Biochemist: The target is 4-hydroxy-3-methylbut-2-enyl diphosphate reductase from the Terrabacteria group: MIVEDIRPRGFCKGVHFAIEKVKEVLKSDAYPKPVYVLGFIVHNKYVVDELSELGAITLDDKNKSRLELVDEIDSGTIVISAHGTPIDVIDKIKNKNITLVDATCQDVYTTHDLIKAYLKNSYNVIYIGKKNHPETNASLSLGDHVYLLENPEDVEDLKIKEPIFVTNQTTFSIKDIFNIHQALKKKYNDIIITEEICNATRIRQNAIIKANEDADLCYIVGDPRSNNSKNLAKISENFTQTKTFLIQSLKDINVSDLKGVKKVTVSSGASTPEYLTKEVVSFLKSYASDN

The starting minibinder is: NEEEKEEYIKYLKRLAKKQRKIVKEKAKENGTSEEEEKKKILKKIKILDTSEIEKKLEGKSAEEVLEILYEKYKNEPWFVVAIYVALKYLVFR

Co-folded model of the target and the binder:
Amino acid sequence: MIVEDIRPRGFCKGVHFAIEKVKEVLKSDAYPKPVYVLGFIVHNKYVVDELSELGAITLDDKNKSRLELVDEIDSGTIVISAHGTPIDVIDKIKNKNITLVDATCQDVYTTHDLIKAYLKNSYNVIYIGKKNHPETNASLSLGDHVYLLENPEDVEDLKIKEPIFVTNQTTFSIKDIFNIHQALKKKYNDIIITEEICNATRIRQNAIIKANEDADLCYIVGDPRSNNSKNLAKISENFTQTKTFLIQSLKDINVSDLKGVKKVTVSSGASTPEYLTKEVVSFLKSYASDN
Amino acid sequence: NEEEKEEYIKYLKRLAKKQRKIVKEKAKENGTSEEEEKKKILKKIKILDTSEIEKKLEGKSAEEVLEILYEKYKNEPWFVVAIYVALKYLVFR
């Protein structure tokens, strides 16, 4: 059995920055305690658990809004996540006596700066993204004329006036972005579509497509709540017709699935720590050697 | 350049070979026709609004199709578009 470790994979620079920022805050006496993280810093259970062991308190409750969670904090430090944070939540934090630390990915801010610039020039903005995702919510909060679009089928019924600027969530499917762009160009004449801001999702998806041309099985290491990890698995299965498992760790591997496999590939999402992916690759190489 | 073109075309050919094999296997397993299995695959990866490029491919040889797809999509970030058209025109027609 051949084992291919697909590259590029794992942490992008934005995720690495966010995690290191939280660790810096935890180690420094310059930041009042307790140290809170508003929501998950990234969508990975093992990252969240590691930061918790270092003393970070994750503020997340399915029954409470971000505004309500901030209301319960009277002192300390709040770190806002890599995905971005809605403007009203940021304003609430700034109006309280708590220290704000910004771990937002630069590519998310580049997207926000473009949205703000086009809104200021009287454009309507279409944001392509997943409904209820933190990155989407942050972008939609930038103004009343930012409109969510998830599917190309929804373009036909749009009643948004020109001129239009179009941008997207950094982790959104490259196929779905393309289809939506084509549908929008067909419907609208005075439309500007963003240049690619973050290539991390595309280069990882393309690497999987290439590696899986002769693969019998693919493992994507990632959290099932991670949009980027789910999209990698979807691309692998749909575009390469490779049986694909999205797994959180080595212990999710069923060795009966390896029977008769001539080539297995491994990749991981942009929020997946390196050691989890390395453990999977090492196990599969050991299994291949013994069989 | 010519090296990039050769790798692009080689990839599409290998993918087409894999997809033909998978279609035959799934048809046997499911008791369905190969045409039914081809339609399932194309539906999952469907790219909208490819009629213009498909008109340019009418009557072309497989090699001519691959070269046209390379020239059209070599500078596009959306490699998935070339995959969809190649599968539809070379494997599933």

Structural biologist: Every structure here is predicted, and every binding outcome is inferred from those predictions rather than measured.

Biochemist: The binder's F79, in helix 5, rests against the target's I209. Assess whether F79L damages predicted binding.

Structural biologist: It doesn't; predicted binding improves, and this candidate becomes the template for further swaps. L79 touches the target's N206 and K210 as well as I209, and the binder's P77 gains a backbone hydrogen bond to N206, though some contacts elsewhere disappear. Leucine may fit this helix better than a rigid ring.

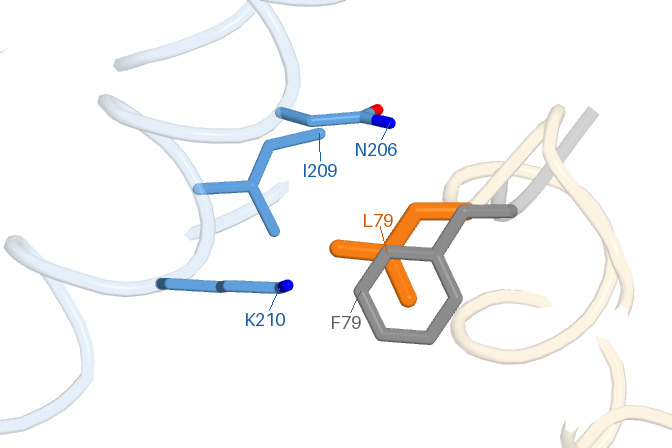
F79L, with the old side chain gray, the new one orange, and target residues N206, I209 and K210 blue. Only one of the repeated predictions is pictured each time, with dashes for its possible hydrogen bonds; only those that persist from model to model count as bonds in the text.

Biochemist: Q19, in binder helix 1, touches the target's Q241. True or false: Q19T is predicted to bind less tightly than the template.

Structural biologist: False; it is predicted to bind more tightly and is carried forward. T19 still meets Q241, while the binder's Y11 regains a hydrogen bond to the target's I209 backbone and L15 returns to the target's T240. A shorter side chain perhaps lets the helix settle.

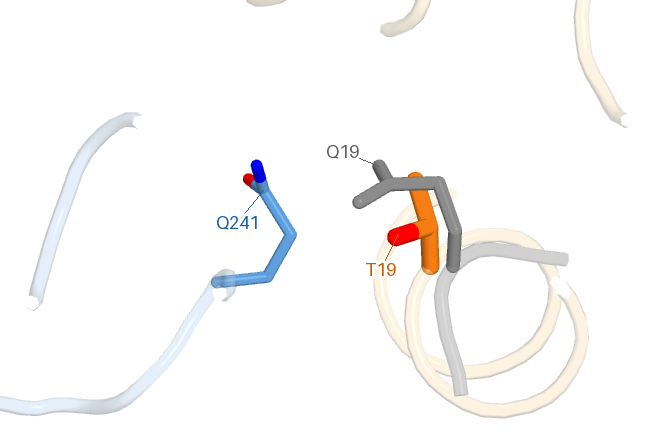
Q19T beside the target's Q241.

Biochemist: The binder's loop residue W78 lies against the target's I174, I177 and F178. Is W78F a predicted upgrade or downgrade?

Structural biologist: Neither; it is modelled as a sideways move, so the template stays. F78 keeps I174 and F178 and trades I177 for the target's R202. A smaller aromatic ring apparently covers this hydrophobic patch adequately.

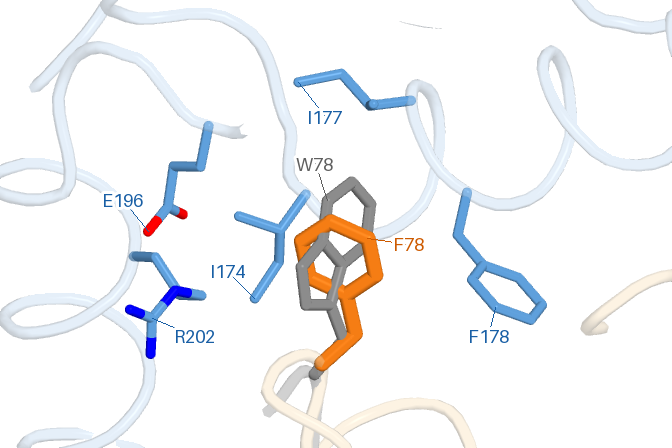
W78F among target residues I174, I177, F178 and R202.

Biochemist: D49, in a binder loop, contacts the target's Q182. Is D49F expected to bind more strongly or weakly than the template?

Structural biologist: Far more weakly, by prediction, so D49 stays. F49 finds no steady partner on the target. The swap probably leaves a greasy ring exposed in polar surroundings that suit aspartate.

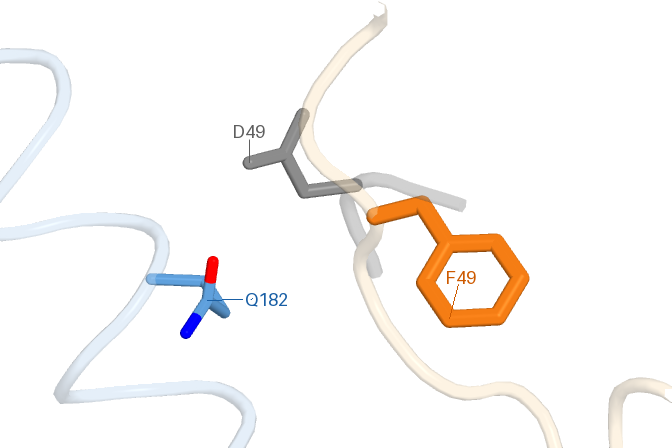
D49F with the target's Q182.

Biochemist: I45, in binder helix 2, sits against the target's N238 and F239. Assess whether I45Y damages modelled binding.

Structural biologist: It does; modelled binding suffers badly, and the swap is dropped. Y45 keeps N238 but loses F239, and the binder's I41 and K44 lose their contacts too. Tyrosine may be bulky enough to push this helix away.

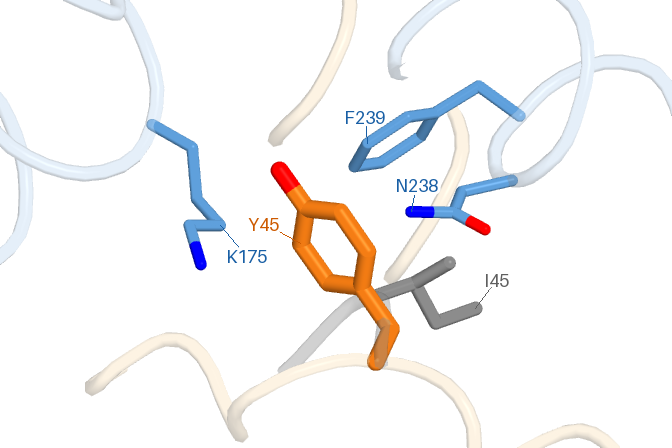
I45Y near target residues K175, N238 and F239.

Biochemist: The binder's R14, in helix 1, forms a salt bridge with the target's E213, and its loop residue K46 makes a backbone hydrogen bond to the target's N179. True or false: R14M+K46A is predicted to bind less tightly.

Structural biologist: True, predicted binding is weaker, and the template stands. M14 touches E213 without the salt bridge, while A46 keeps the backbone bond. The lost charge pair is a plausible cause, but either swap could contribute.

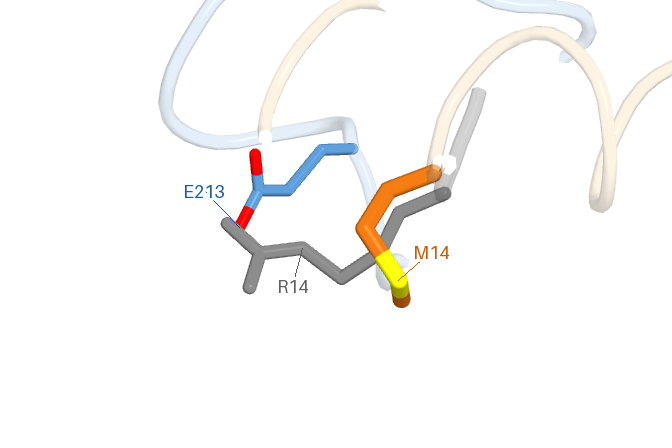
R14M beside the target's E213.

Biochemist: I83, in binder helix 5, nestles against the target's I209 and F239. For predicted binding, is I83E an upgrade or a downgrade?

Structural biologist: A large predicted downgrade, so I83 stays. E83 reaches the same residues, but holding a charge against hydrophobic side chains probably costs it favorable interactions with water. The binder's Y11 also loses its hydrogen bond.

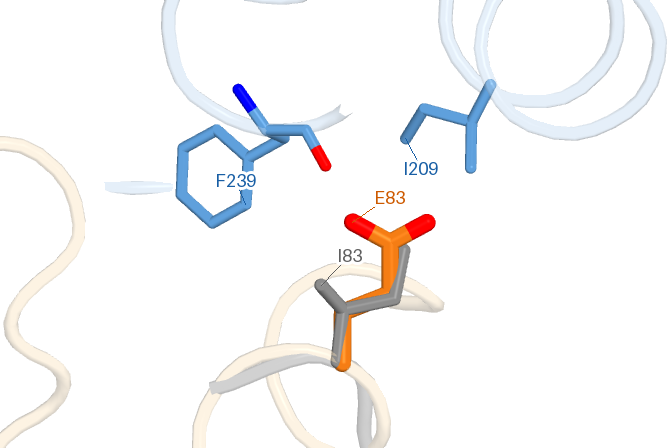
I83E against the target's I209 and F239.

Biochemist: The binder's loop residue I47 leans on the target's F178. Is I47V a stronger or weaker binder in the predictions?

Structural biologist: Weaker, as modelled, and it is set aside. V47 still touches F178, so the contacts alone don't explain the drop. Valine, a carbon smaller, may cover the ring less fully.

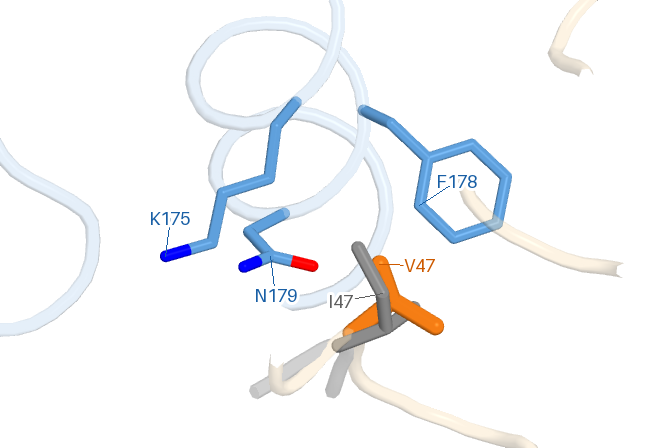
I47V near target residues K175, F178 and N179.

Biochemist: Y11, in binder helix 1, touches the target's I209, K210 and E213 and hydrogen-bonds to the I209 backbone; the binder's I47 meets the target's F178. Assess whether Y11V+I47T damages predicted binding.

Structural biologist: It does; predicted binding suffers severely, and neither swap is kept. The binder cannot be placed reliably, so there are no new contacts to interpret. A smaller, more polar residue beside F178 may hurt, but I can't separate that from Y11V.

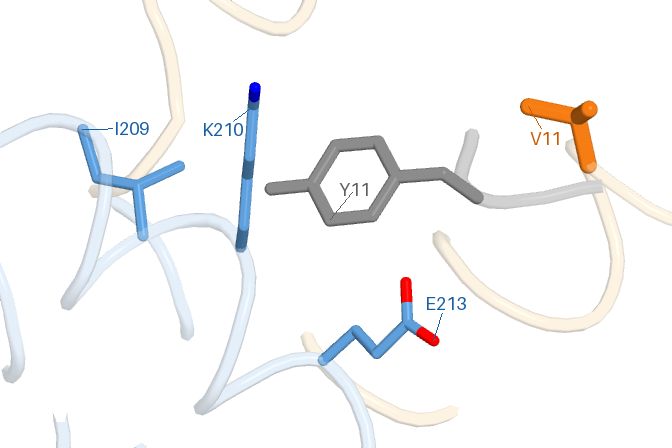
Y11V, laid onto the template's pose, with target residues I209, K210 and E213.

Biochemist: The binder's T19 and I47 touch the target's Q241 and F178, respectively. True or false: T19L+I47S is expected to bind less tightly.

Structural biologist: True, far less tightly by prediction, so the template holds. No trustworthy arrangement of the complex emerges. Losing hydrophobic bulk at binder position 47 would fit the valine and threonine candidates too, though T19L may share the blame.

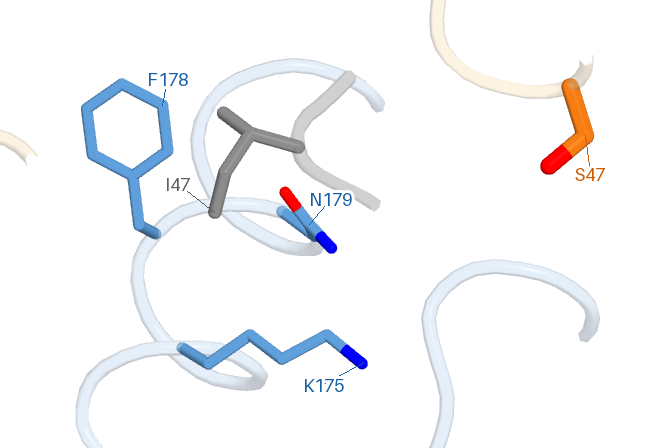
I47S, laid onto the template's pose, with target residues K175, F178 and N179.

Biochemist: Back to the binder's I83, against the target's I209 and F239. Is I83K a predicted upgrade or downgrade?

Structural biologist: A steep predicted downgrade, and it is discarded. Where this candidate sits on the target is uncertain. With both charges faring poorly, the likely requirement is a nonpolar side chain.

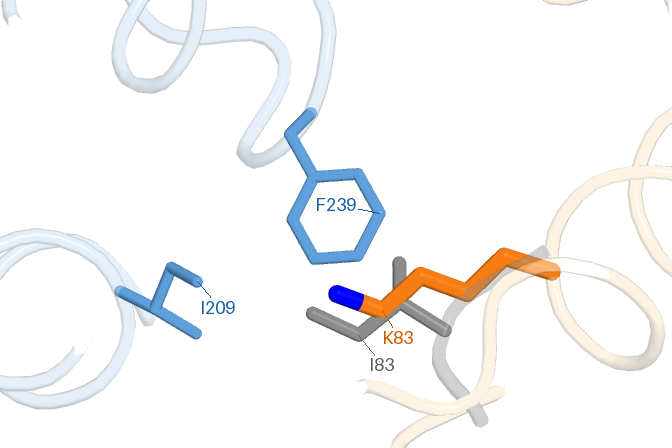
I83K with the target's I209 and F239.

Biochemist: The binder's K46 bonds through its backbone to the target's N179. Is K46T modelled as a stronger or weaker binder?

Structural biologist: Much weaker in the model, so K46 stays. T46 still hydrogen-bonds to N179, but no longer through its backbone, and the binder's I45 loses the target's N238 and F239. Threonine branches close to the backbone, which may reshape the loop and dislodge its neighbor.

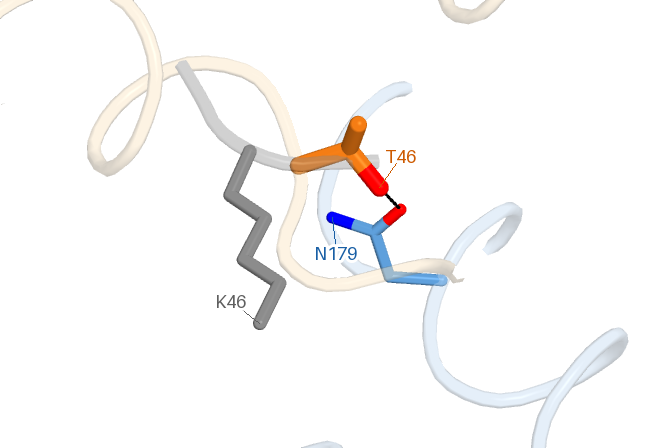
K46T beside the target's N179.

Biochemist: In binder helix 1, Y11 bonds to the target's I209 backbone and touches I209, K210 and E213, while I22 meets the target's Q241. Assess whether Y11M+I22K damages computed binding.

Structural biologist: It doesn't; computed binding improves, and both swaps join the template. M11 keeps K210 and E213 but gives up I209, K22 still touches Q241, and the binder's L15 gains contact with E213. Flexible methionine may fit more easily, or lysine may suit the polar surroundings; neither can be credited alone.

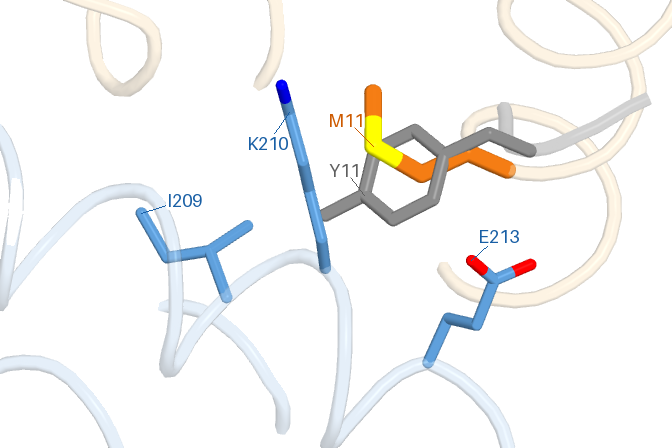
Y11M near target residues I209, K210 and E213.

Biochemist: The binder's I45 rests on the target's N238 and F239. True or false: I45L is predicted to bind less tightly than the template.

Structural biologist: False; predicted binding tightens, making this the new template. L45 keeps both partners. The binder's K46 and I47 now touch the target's K175, and its E7 forms a salt bridge with the target's K210, although backbone bonds from its K44 and P77 disappear. Leucine's different branching may seat the adjoining loop better without tyrosine's bulk.

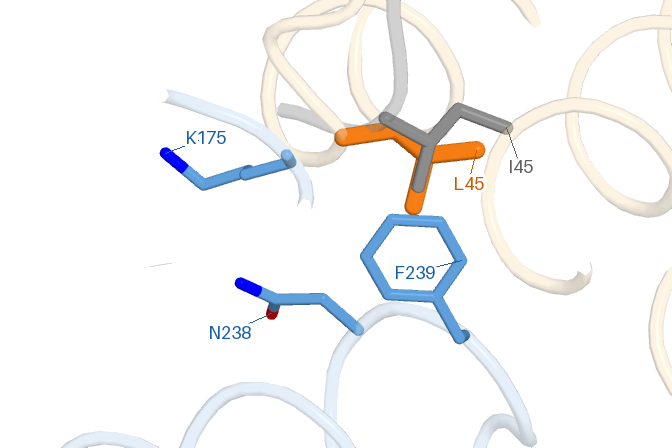
I45L among target residues K175, N238 and F239.

Biochemist: K44, in binder helix 2, only grazes the target's N238. For modelled binding, is K44T an upgrade or a downgrade?

Structural biologist: A modelled downgrade, so K44 stays. T44 settles against N238 and makes a backbone hydrogen bond to the target's K175, but the binder's E7 loses its salt bridge and its K46 and I47 leave K175. Those losses seem to outweigh the gains.

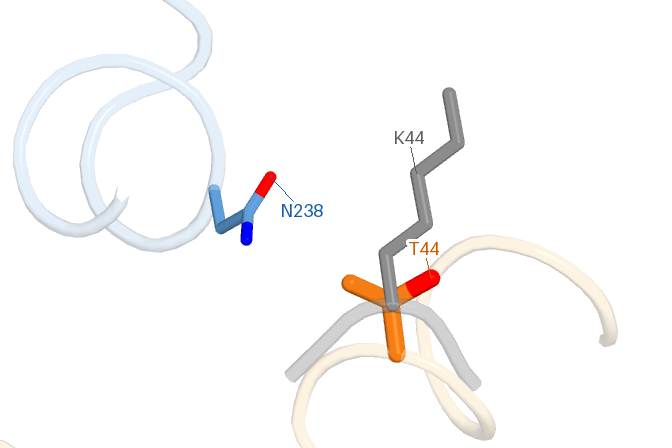
K44T beside the target's N238.

Biochemist: The binder's K22 lies against the target's Q241. Is K22N predicted to be a stronger or weaker binder?

Structural biologist: Weaker, by prediction, so K22 is retained. N22 keeps the contact and adds a hydrogen bond to Q241, but the binder's M11 and K46 lose the target's K210 and K175, respectively. Other contacts form too, so there is no clear explanation.

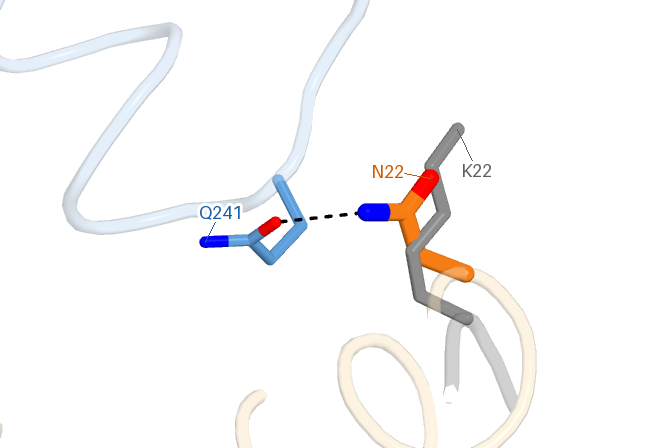
K22N beside the target's Q241.

Biochemist: Which candidate is best overall?

Structural biologist: The one carrying F79L+Q19T+Y11M+I22K+I45L, which has a confidently modelled interface and is predicted to bind far better than the start: NEEEKEEYIKMLKRLAKKTRKKVKEKAKENGTSEEEEKKKILKKLKILDTSEIEKKLEGKSAEEVLEILYEKYKNEPWLVVAIYVALKYLVFR

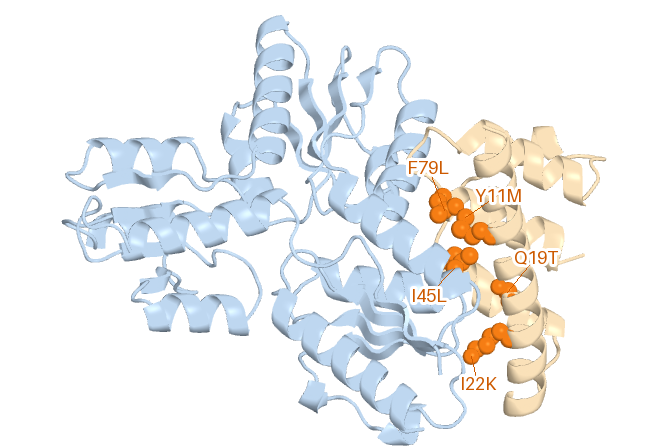
The final complex, with the target pale blue, the binder pale orange, and side chains that differ from the start as orange spheres.

Biochemist: What does this target want from a binder?

Structural biologist: The predictions favor well-fitted hydrophobic side chains against the target's F178, I209 and F239. On the binder, that means leucine at 45 and 79, isoleucine at 47 and 83, and either tryptophan or phenylalanine at 78.

Around those, they favor threonine at binder position 19, methionine at 11 together with lysine at 22, lysines at 44 and 46, and aspartate at 49. The best model also keeps the salt bridge from the binder's R14 to the target's E213, and backbone bonds from the binder's K46 and L48 to the target's N179. The binder's K18 hydrogen-bonds to the target's N212, A215, T240 and T242, though no swap tests its importance.

The predictions argue against charge at binder position 83, aromatic rings at 45 or 49, smaller residues at 47, and threonine at 44 or 46. They also suggest judging a new hydrogen bond by what happens across the rest of the interface.